# Fitting a nanobody to ribosomal protein bS16c

A surface built from helices and loops poses a mixed chemical problem: a binder must shield nonpolar side chains from water while replacing the hydrogen bonds of any polar groups it buries. Here that surface belongs to small ribosomal subunit protein bS16c of Thalassiosira pseudonana, and the binder is a nanobody. All structures and outcomes below are model predictions, not experimental findings.

Target sequence: MLKLRLKRNGRKRQPAYRLVIMESTTRRNGRPVDEVGYYNPITKESYFNKEKIVKWLSYGVQPTETVFQLLKKSNLIEI

Starting nanobody: QWQLVESGGGLVQAGGSLRLSCTASGFSSSYYNHGWYRQTAGNEREWVAFILSEGARLYADSVKGRFTISRDNAKNTVYLQMNSLKPEDTAVYYCATNISTGGEAVSYWGQGTPVTVSS

Backbone model:
């Protein structure tokens, strides 16, 4: 099952996340299907490629709870 | 067979309102994301609004604040409440859902319901 989730940047000491499309099943692979944005929780800087996100949501991809709250805070989604 | 059927389109004056319905059959719509799209002649379909299976909503900037997407799980129906309609909202409106398994999406679309907004 594909998920819209945060993935930690591969570099240590850089607390930034990539917003990615990824299989929910395993940590082993680690490679996302697509990258649709980023979020820095320290600076609160974010970027969301709305067109890609809508495309993947239209394919039935589901956001994780963490991503859901992030998108809500940035006013990309409403409740 | 999985089907989506739109209804509720029609002719309305600018500033008016319409509610579109999209009723699913053959599957439970509560498990899937659903979208509304619209199309004018000679153009590509344009995304309008989306509702996620967990209930979150997204809107195109051109309709935000005027349109509201909602779902009634008991009726297996997704709605688009369209308020403060403008002539620019004139289009055929389509409901869609996509099922993604293993990387390929299968799209299900309704037949479309025409909406005309007169000045």
């Amino acid at each position: 099952m594909l998920k819209l989730r945060l993935k930690r940047n591969g570099r240590k000491r850089q607390p930034a996340y990539r917003l990615v499309i990824m299989e929910s099943t395993t940590r082993r692979n680690g490679r996302p299907v697509d990258e649709v944005g980023y979020y820095n929780p320290i600076t609160k800087e974010s970027y969301f490629n709305k067109e890609k996100i809508v495309k993947w949501l239209s394919y039935g991809v589901q956001p994780t709870e963490t991503v859901f709250q992030l998108l809500k805070k940035s006013n990309l989604i409403e409740i | 067979q999985w089907q989506l059927v739109e209804s509720g389109g029609g002719l309305v004056q600018a500033g008016g309102s319409l509610r579109l319905s999209c009723t699913a059959s053959g599957f439970s719509s509560s498990y899937y994301n659903h979208g509304w799209y619209r199309q004018t002649a000679g153009n590509e379909r344009e995304w309008v609004a989306f509702i996620l299976s967990e209930g979150a909503r997204l809107y195109a900037d051109s309709v935000k604040g005027r349109f509201t997407i909602s779902r009634d799980n008991a009726k297996n129906t997704v709605y688009l409440q369209m308020n403060s309609l403008k002539p620019e909202d004139t289009a055929v409106y389509y409901c869609a859902t996509n099922i993604s398994t293993g990387g390929e999406a299968v799209s299900y679309w309704g037949q479309g319901t025409p909406v005309t907004v007169s000045s």

Numbering is sequential along each chain, not by an antibody scheme. CDR1, CDR2 and CDR3 are the nanobody's binding loops.

## Step 1: tyrosine 31 to glutamine, leucine 58 to threonine, asparagine 98 to leucine

These substitutions span all three loops of the starting nanobody, which has no reliable placement on the target. They neither help nor hurt predicted binding. The placement stays uncertain, and they are dropped.

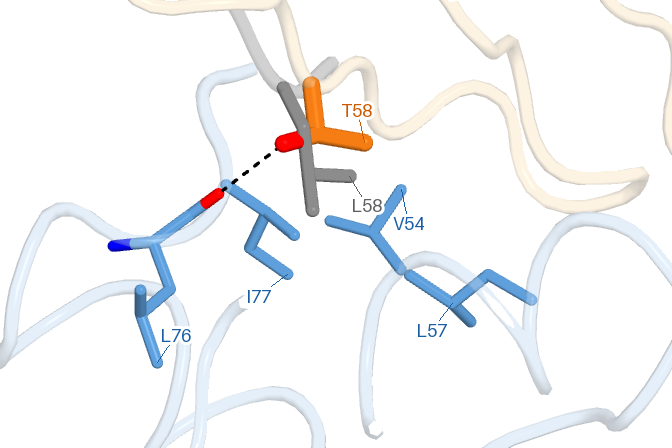
Leucine 58 to threonine, with the old side chain gray, the new one orange, and target Val54, Leu57, Leu76 and Ile77 blue. Throughout, dashed lines are the polar contacts of just the one model drawn; the description keeps to bonds found in a majority of the models.

## Step 2: phenylalanine 50 to isoleucine, glutamate 54 to tryptophan, alanine 56 to phenylalanine

No contacts can be assigned to these CDR2 residues. With the substitutions, the starting design is predicted to be matched as a poor binder. The added aromatic rings bring no definite docking, so the start remains the current lead.

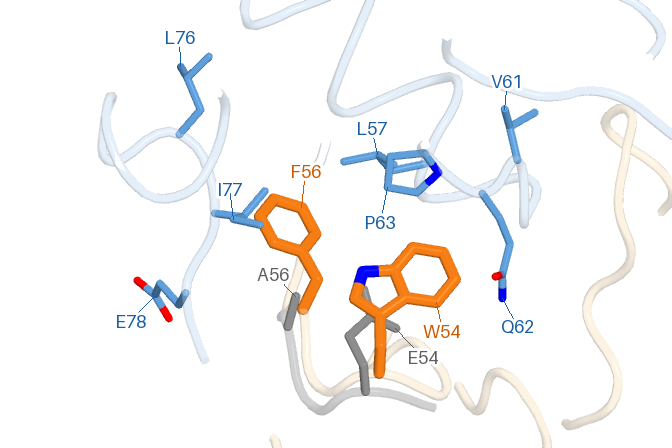
Alanine 56 to phenylalanine and glutamate 54 to tryptophan near target Leu57, Pro63 and Ile77, with the old binder overlaid on the new pose.

## Step 3: asparagine 98 to isoleucine

Asn98, in CDR3, likewise has no identifiable partner. For this variant, predicted affinity holds steady at the same poor level. There is no trustworthy interface to interpret, and asparagine stays.

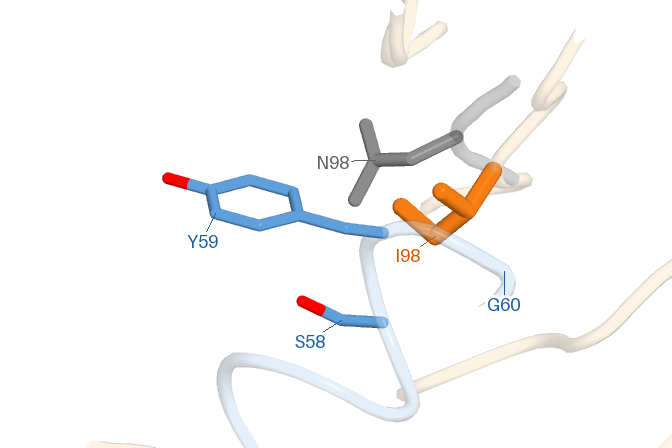
Asparagine 98 to isoleucine near target Ser58, Tyr59 and Gly60.

## Step 4: leucine 52 to isoleucine, serine 53 to alanine, glutamate 54 to serine

These consecutive CDR2 residues also lack defined contacts. The variant's modelled binding is stronger than that of the start, and it becomes the current lead.

The nanobody now docks credibly. Ile52 rests against target Leu57 and Pro63, while Ala53 and Ser54 graze target Gln62 and Phe68, respectively. Isoleucine's branched shape may suit this nonpolar patch, and removing glutamate may avoid burying a charge, but the contributions cannot be separated.

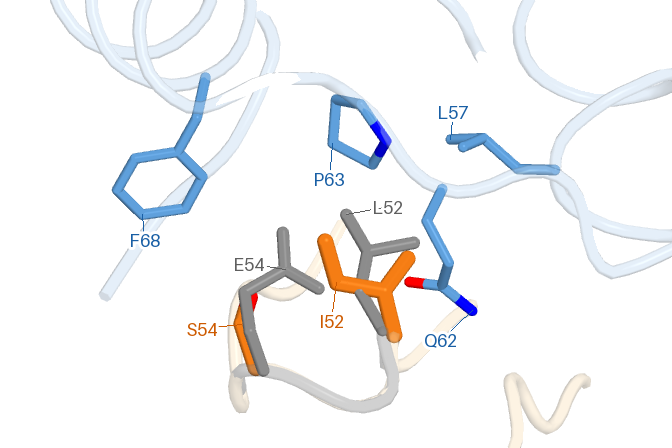
Leucine 52 to isoleucine and glutamate 54 to serine near target Leu57, Gln62, Pro63 and Phe68.

## Step 5: phenylalanine 50 to serine

Phe50 lies against target Leu57 and Ser58. If you substitute serine, predicted binding stays about the same. The docking becomes uncertain, however, so the ring may help define the orientation. Phe50 is retained.

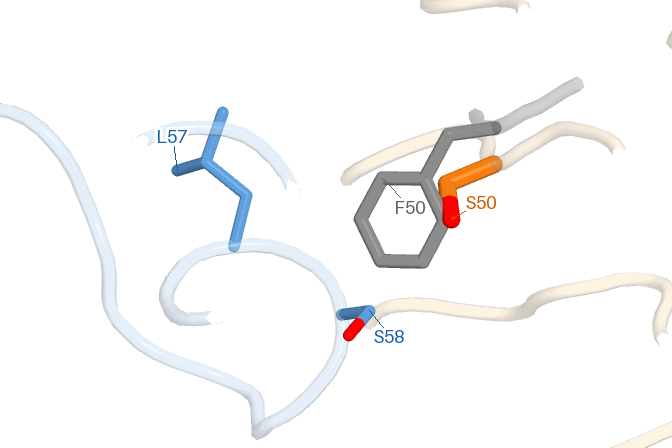
Phenylalanine 50 to serine beside target Leu57 and Ser58.

## Step 6: alanine 53 to serine, alanine 56 to aspartate, arginine 57 to lysine

In CDR2, Ala53 brushes target Gln62, Ala56 sits against target Phe68 and Ile77, and Arg57 hydrogen-bonds to the target backbone at Glu78 and Ile79. Together the substitutions hurt predicted binding and are discarded.

The variant has no dependable placement. A carboxylate beside nonpolar residues is a plausible cause, though either other substitution could contribute.

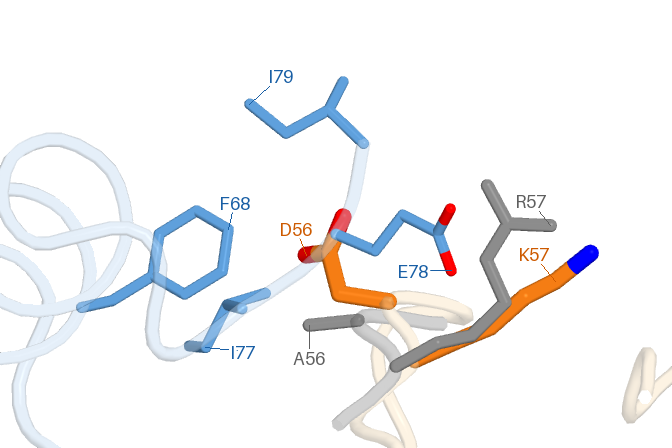
Alanine 56 to aspartate and arginine 57 to lysine near target Phe68, Ile77, Glu78 and Ile79.

## Step 7: asparagine 98 to histidine

Asn98 now hydrogen-bonds to the backbone of target Ser58 and contacts both that residue and target Tyr59. With histidine, the current lead is predicted to be outperformed by a wide margin, so His98 is carried forward.

Histidine keeps the bond and the packing at Ser58 but leaves Tyr59, and binder Leu58 loses target Leu76. These contacts do not explain the large gain; perhaps the rigid ring presents its hydrogen bond more favorably.

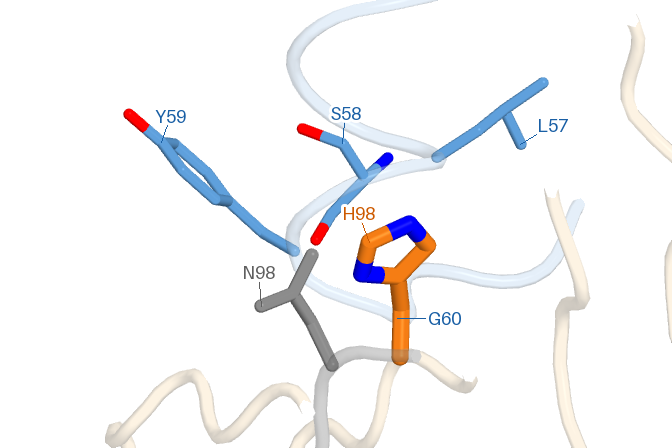
Asparagine 98 to histidine beside target Leu57, Ser58, Tyr59 and Gly60.

## Step 8: phenylalanine 50 to methionine, glycine 55 to histidine, histidine 98 to serine

Phe50 covers target Val54, Leu57 and Ser58, Gly55 in CDR2 skims target Glu78, and His98 bonds to target Ser58. For this variant, computed affinity declines, and the lead stands.

Met50 loses Val54, His55 still only skims Glu78, and Ser98 keeps the hydrogen bond but leans on target Tyr59. Binder Asn33 and Ser100 lose target Gly60, and Ala105 loses target Tyr59. New contacts from binder Leu58 and Lys64, including the lysine's salt bridge to Glu78, apparently fail to compensate. No single substitution can be blamed.

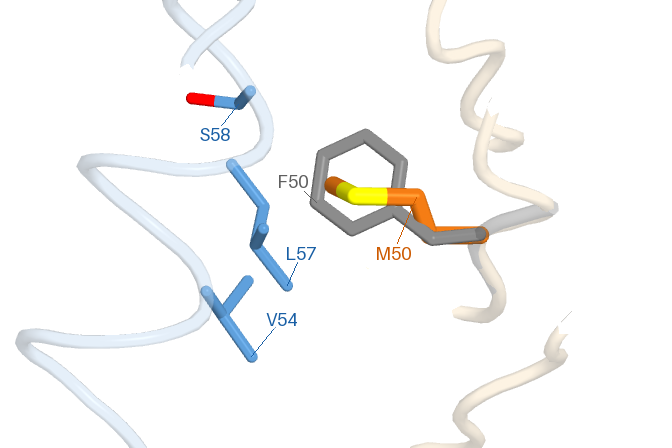
Phenylalanine 50 to methionine beside target Val54, Leu57 and Ser58.

## Step 9: histidine 98 to threonine

Here His98, the partner of target Ser58, changes alone. Modelled binding is far weaker than that of the current lead, so histidine stays.

Like serine, threonine keeps the hydrogen bond and shifts onto target Tyr59, while binder Asn33, Ser100 and Ala105 lose the same contacts. Since asparagine also makes this bond, histidine's advantage probably lies in its shape and how it seats the loop.

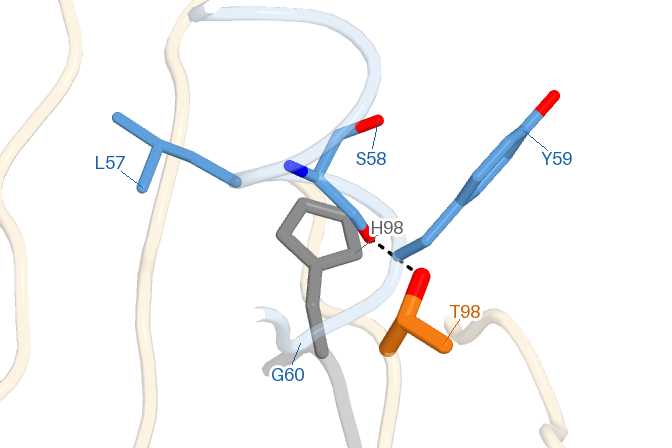
Histidine 98 to threonine beside target Leu57, Ser58, Tyr59 and Gly60.

## Step 10: isoleucine 99 to methionine

Ile99, in CDR3, lightly touches target Tyr59 and Gly60. If you substitute methionine, predicted binding goes down, and the lead is unchanged.

Met99 makes equally faint contact. Binder Lys64 gains a hydrogen bond to the backbone of target Asn75, but Asn33 and Ser100 lose target Gly60. A side chain branched near the backbone may help hold the loop in shape.

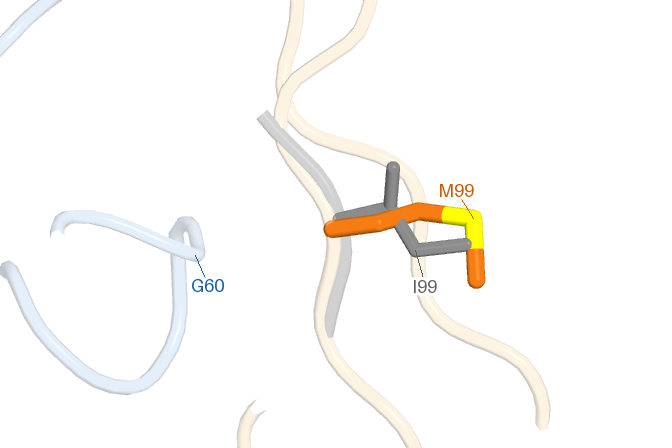
Isoleucine 99 to methionine near target Gly60.

## Step 11: alanine 53 to asparagine

Ala53 just reaches target Gln62. Substituting asparagine hurts modelled binding, and alanine remains.

Asn53 presses more closely against Gln62, while binder Phe50 loses target Val54. The larger side chain may nudge CDR2 out of position.

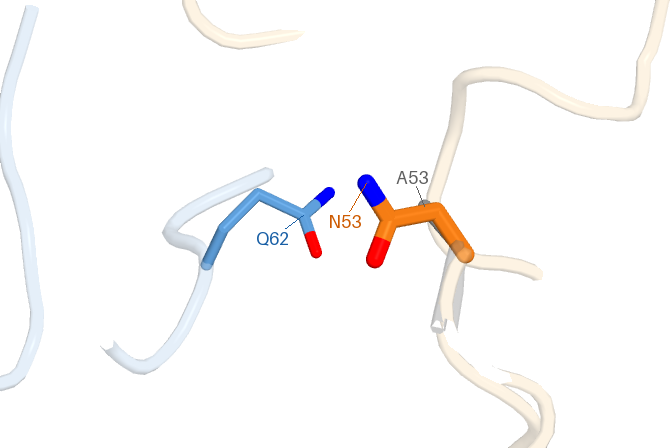
Alanine 53 to asparagine beside target Gln62.

## Step 12: alanine 56 to glycine, isoleucine 99 to valine, serine 100 to aspartate

Ala56 rests on target Phe68 and Ile77, Ile99 grazes target Tyr59 and Gly60, and Ser100 lies against Gly60. With these substitutions, the current lead is expected to be outperformed, and all three are kept.

Asp100 retains Gly60, adds target Met1 and hydrogen-bonds to the backbone of target Leu2. Val99 stays peripheral. Gly56 makes only glancing contacts, while binder Ile52 gains target Phe68 and Leu58 regains target Leu76. A carboxylate suits a backbone NH, and glycine may let CDR2 settle closer, but neither effect is tested alone.

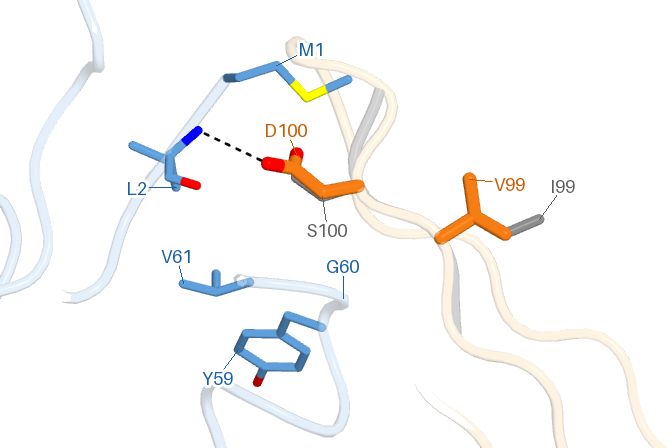
Serine 100 to aspartate and isoleucine 99 to valine near target Met1, Leu2, Tyr59 and Gly60.

## Step 13: alanine 105 to proline

Ala105, in CDR3, leans on target Tyr59. For the proline variant, predicted affinity holds roughly steady, and alanine is retained.

Proline keeps that contact, and binder Asp100 gains a backbone hydrogen bond with the same tyrosine, without evident benefit. Either compact nonpolar residue seems adequate.

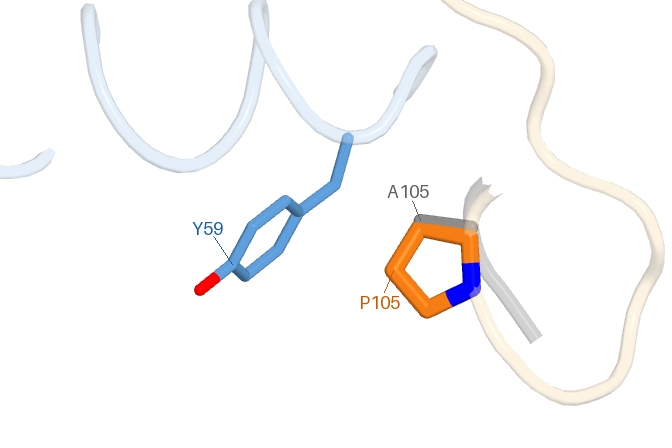
Alanine 105 to proline beside target Tyr59.

## Step 14: phenylalanine 50 to isoleucine

Phe50 spans target Val54, Leu57 and Ser58. The isoleucine variant's computed binding is on par with that of the current lead, which stays.

Ile50 contacts only Leu57. Together with the serine result, this suggests that the ring's wider reach adds little predicted affinity.

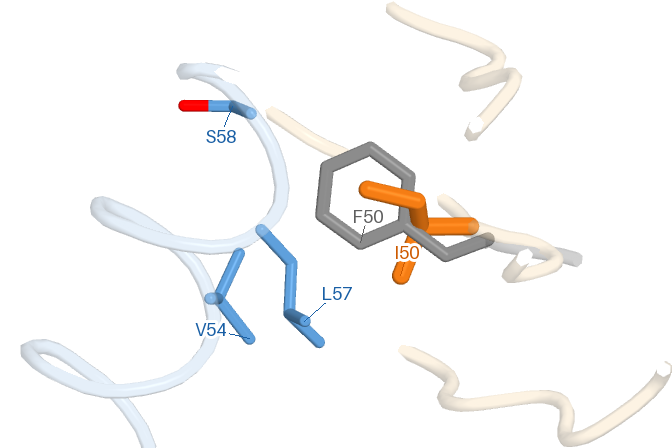
Phenylalanine 50 to isoleucine beside target Val54, Leu57 and Ser58.

## The resulting design and what the target favors

The best design combines steps 4, 7 and 12, carrying Ile52, Ala53, Ser54, Gly56, His98, Val99 and Asp100. It is predicted to bind far better than the start, with a confidently modelled interface.

Final nanobody: QWQLVESGGGLVQAGGSLRLSCTASGFSSSYYNHGWYRQTAGNEREWVAFIIASGGRLYADSVKGRFTISRDNAKNTVYLQMNSLKPEDTAVYYCATHVDTGGEAVSYWGQGTPVTVSS

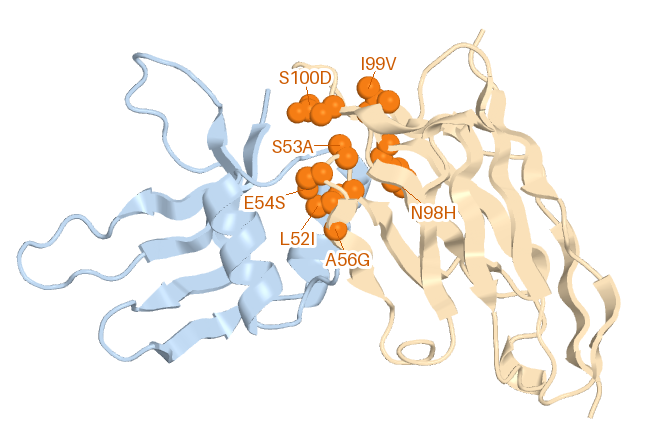
The final complex, with the target pale blue, the nanobody pale orange and the substituted side chains as orange spheres.

The predictions favor nonpolar CDR2 side chains, Ile52 and Leu58, over the patch formed by target Leu57, Pro63, Phe68, Leu76 and Ile77, with small, uncharged residues at binder positions 53, 54 and 56. Around this patch, polar groups engage the target backbone: binder Asn33 at Leu57 and Val61, Arg57 at Glu78 and Ile79, His98 at Ser58, and Asp100 at Leu2. Framework Trp47 and Asp61 add packing and a salt bridge at target Lys50, though neither is varied.

Histidine at binder position 98 is the clearest preference. Position 99 appears to suit valine or isoleucine, while 50 and 105 tolerate some change. The predictions argue against small hydroxyl residues at 98, methionine at 99, asparagine at 53 and, less certainly, a negative charge at 56 facing the nonpolar patch.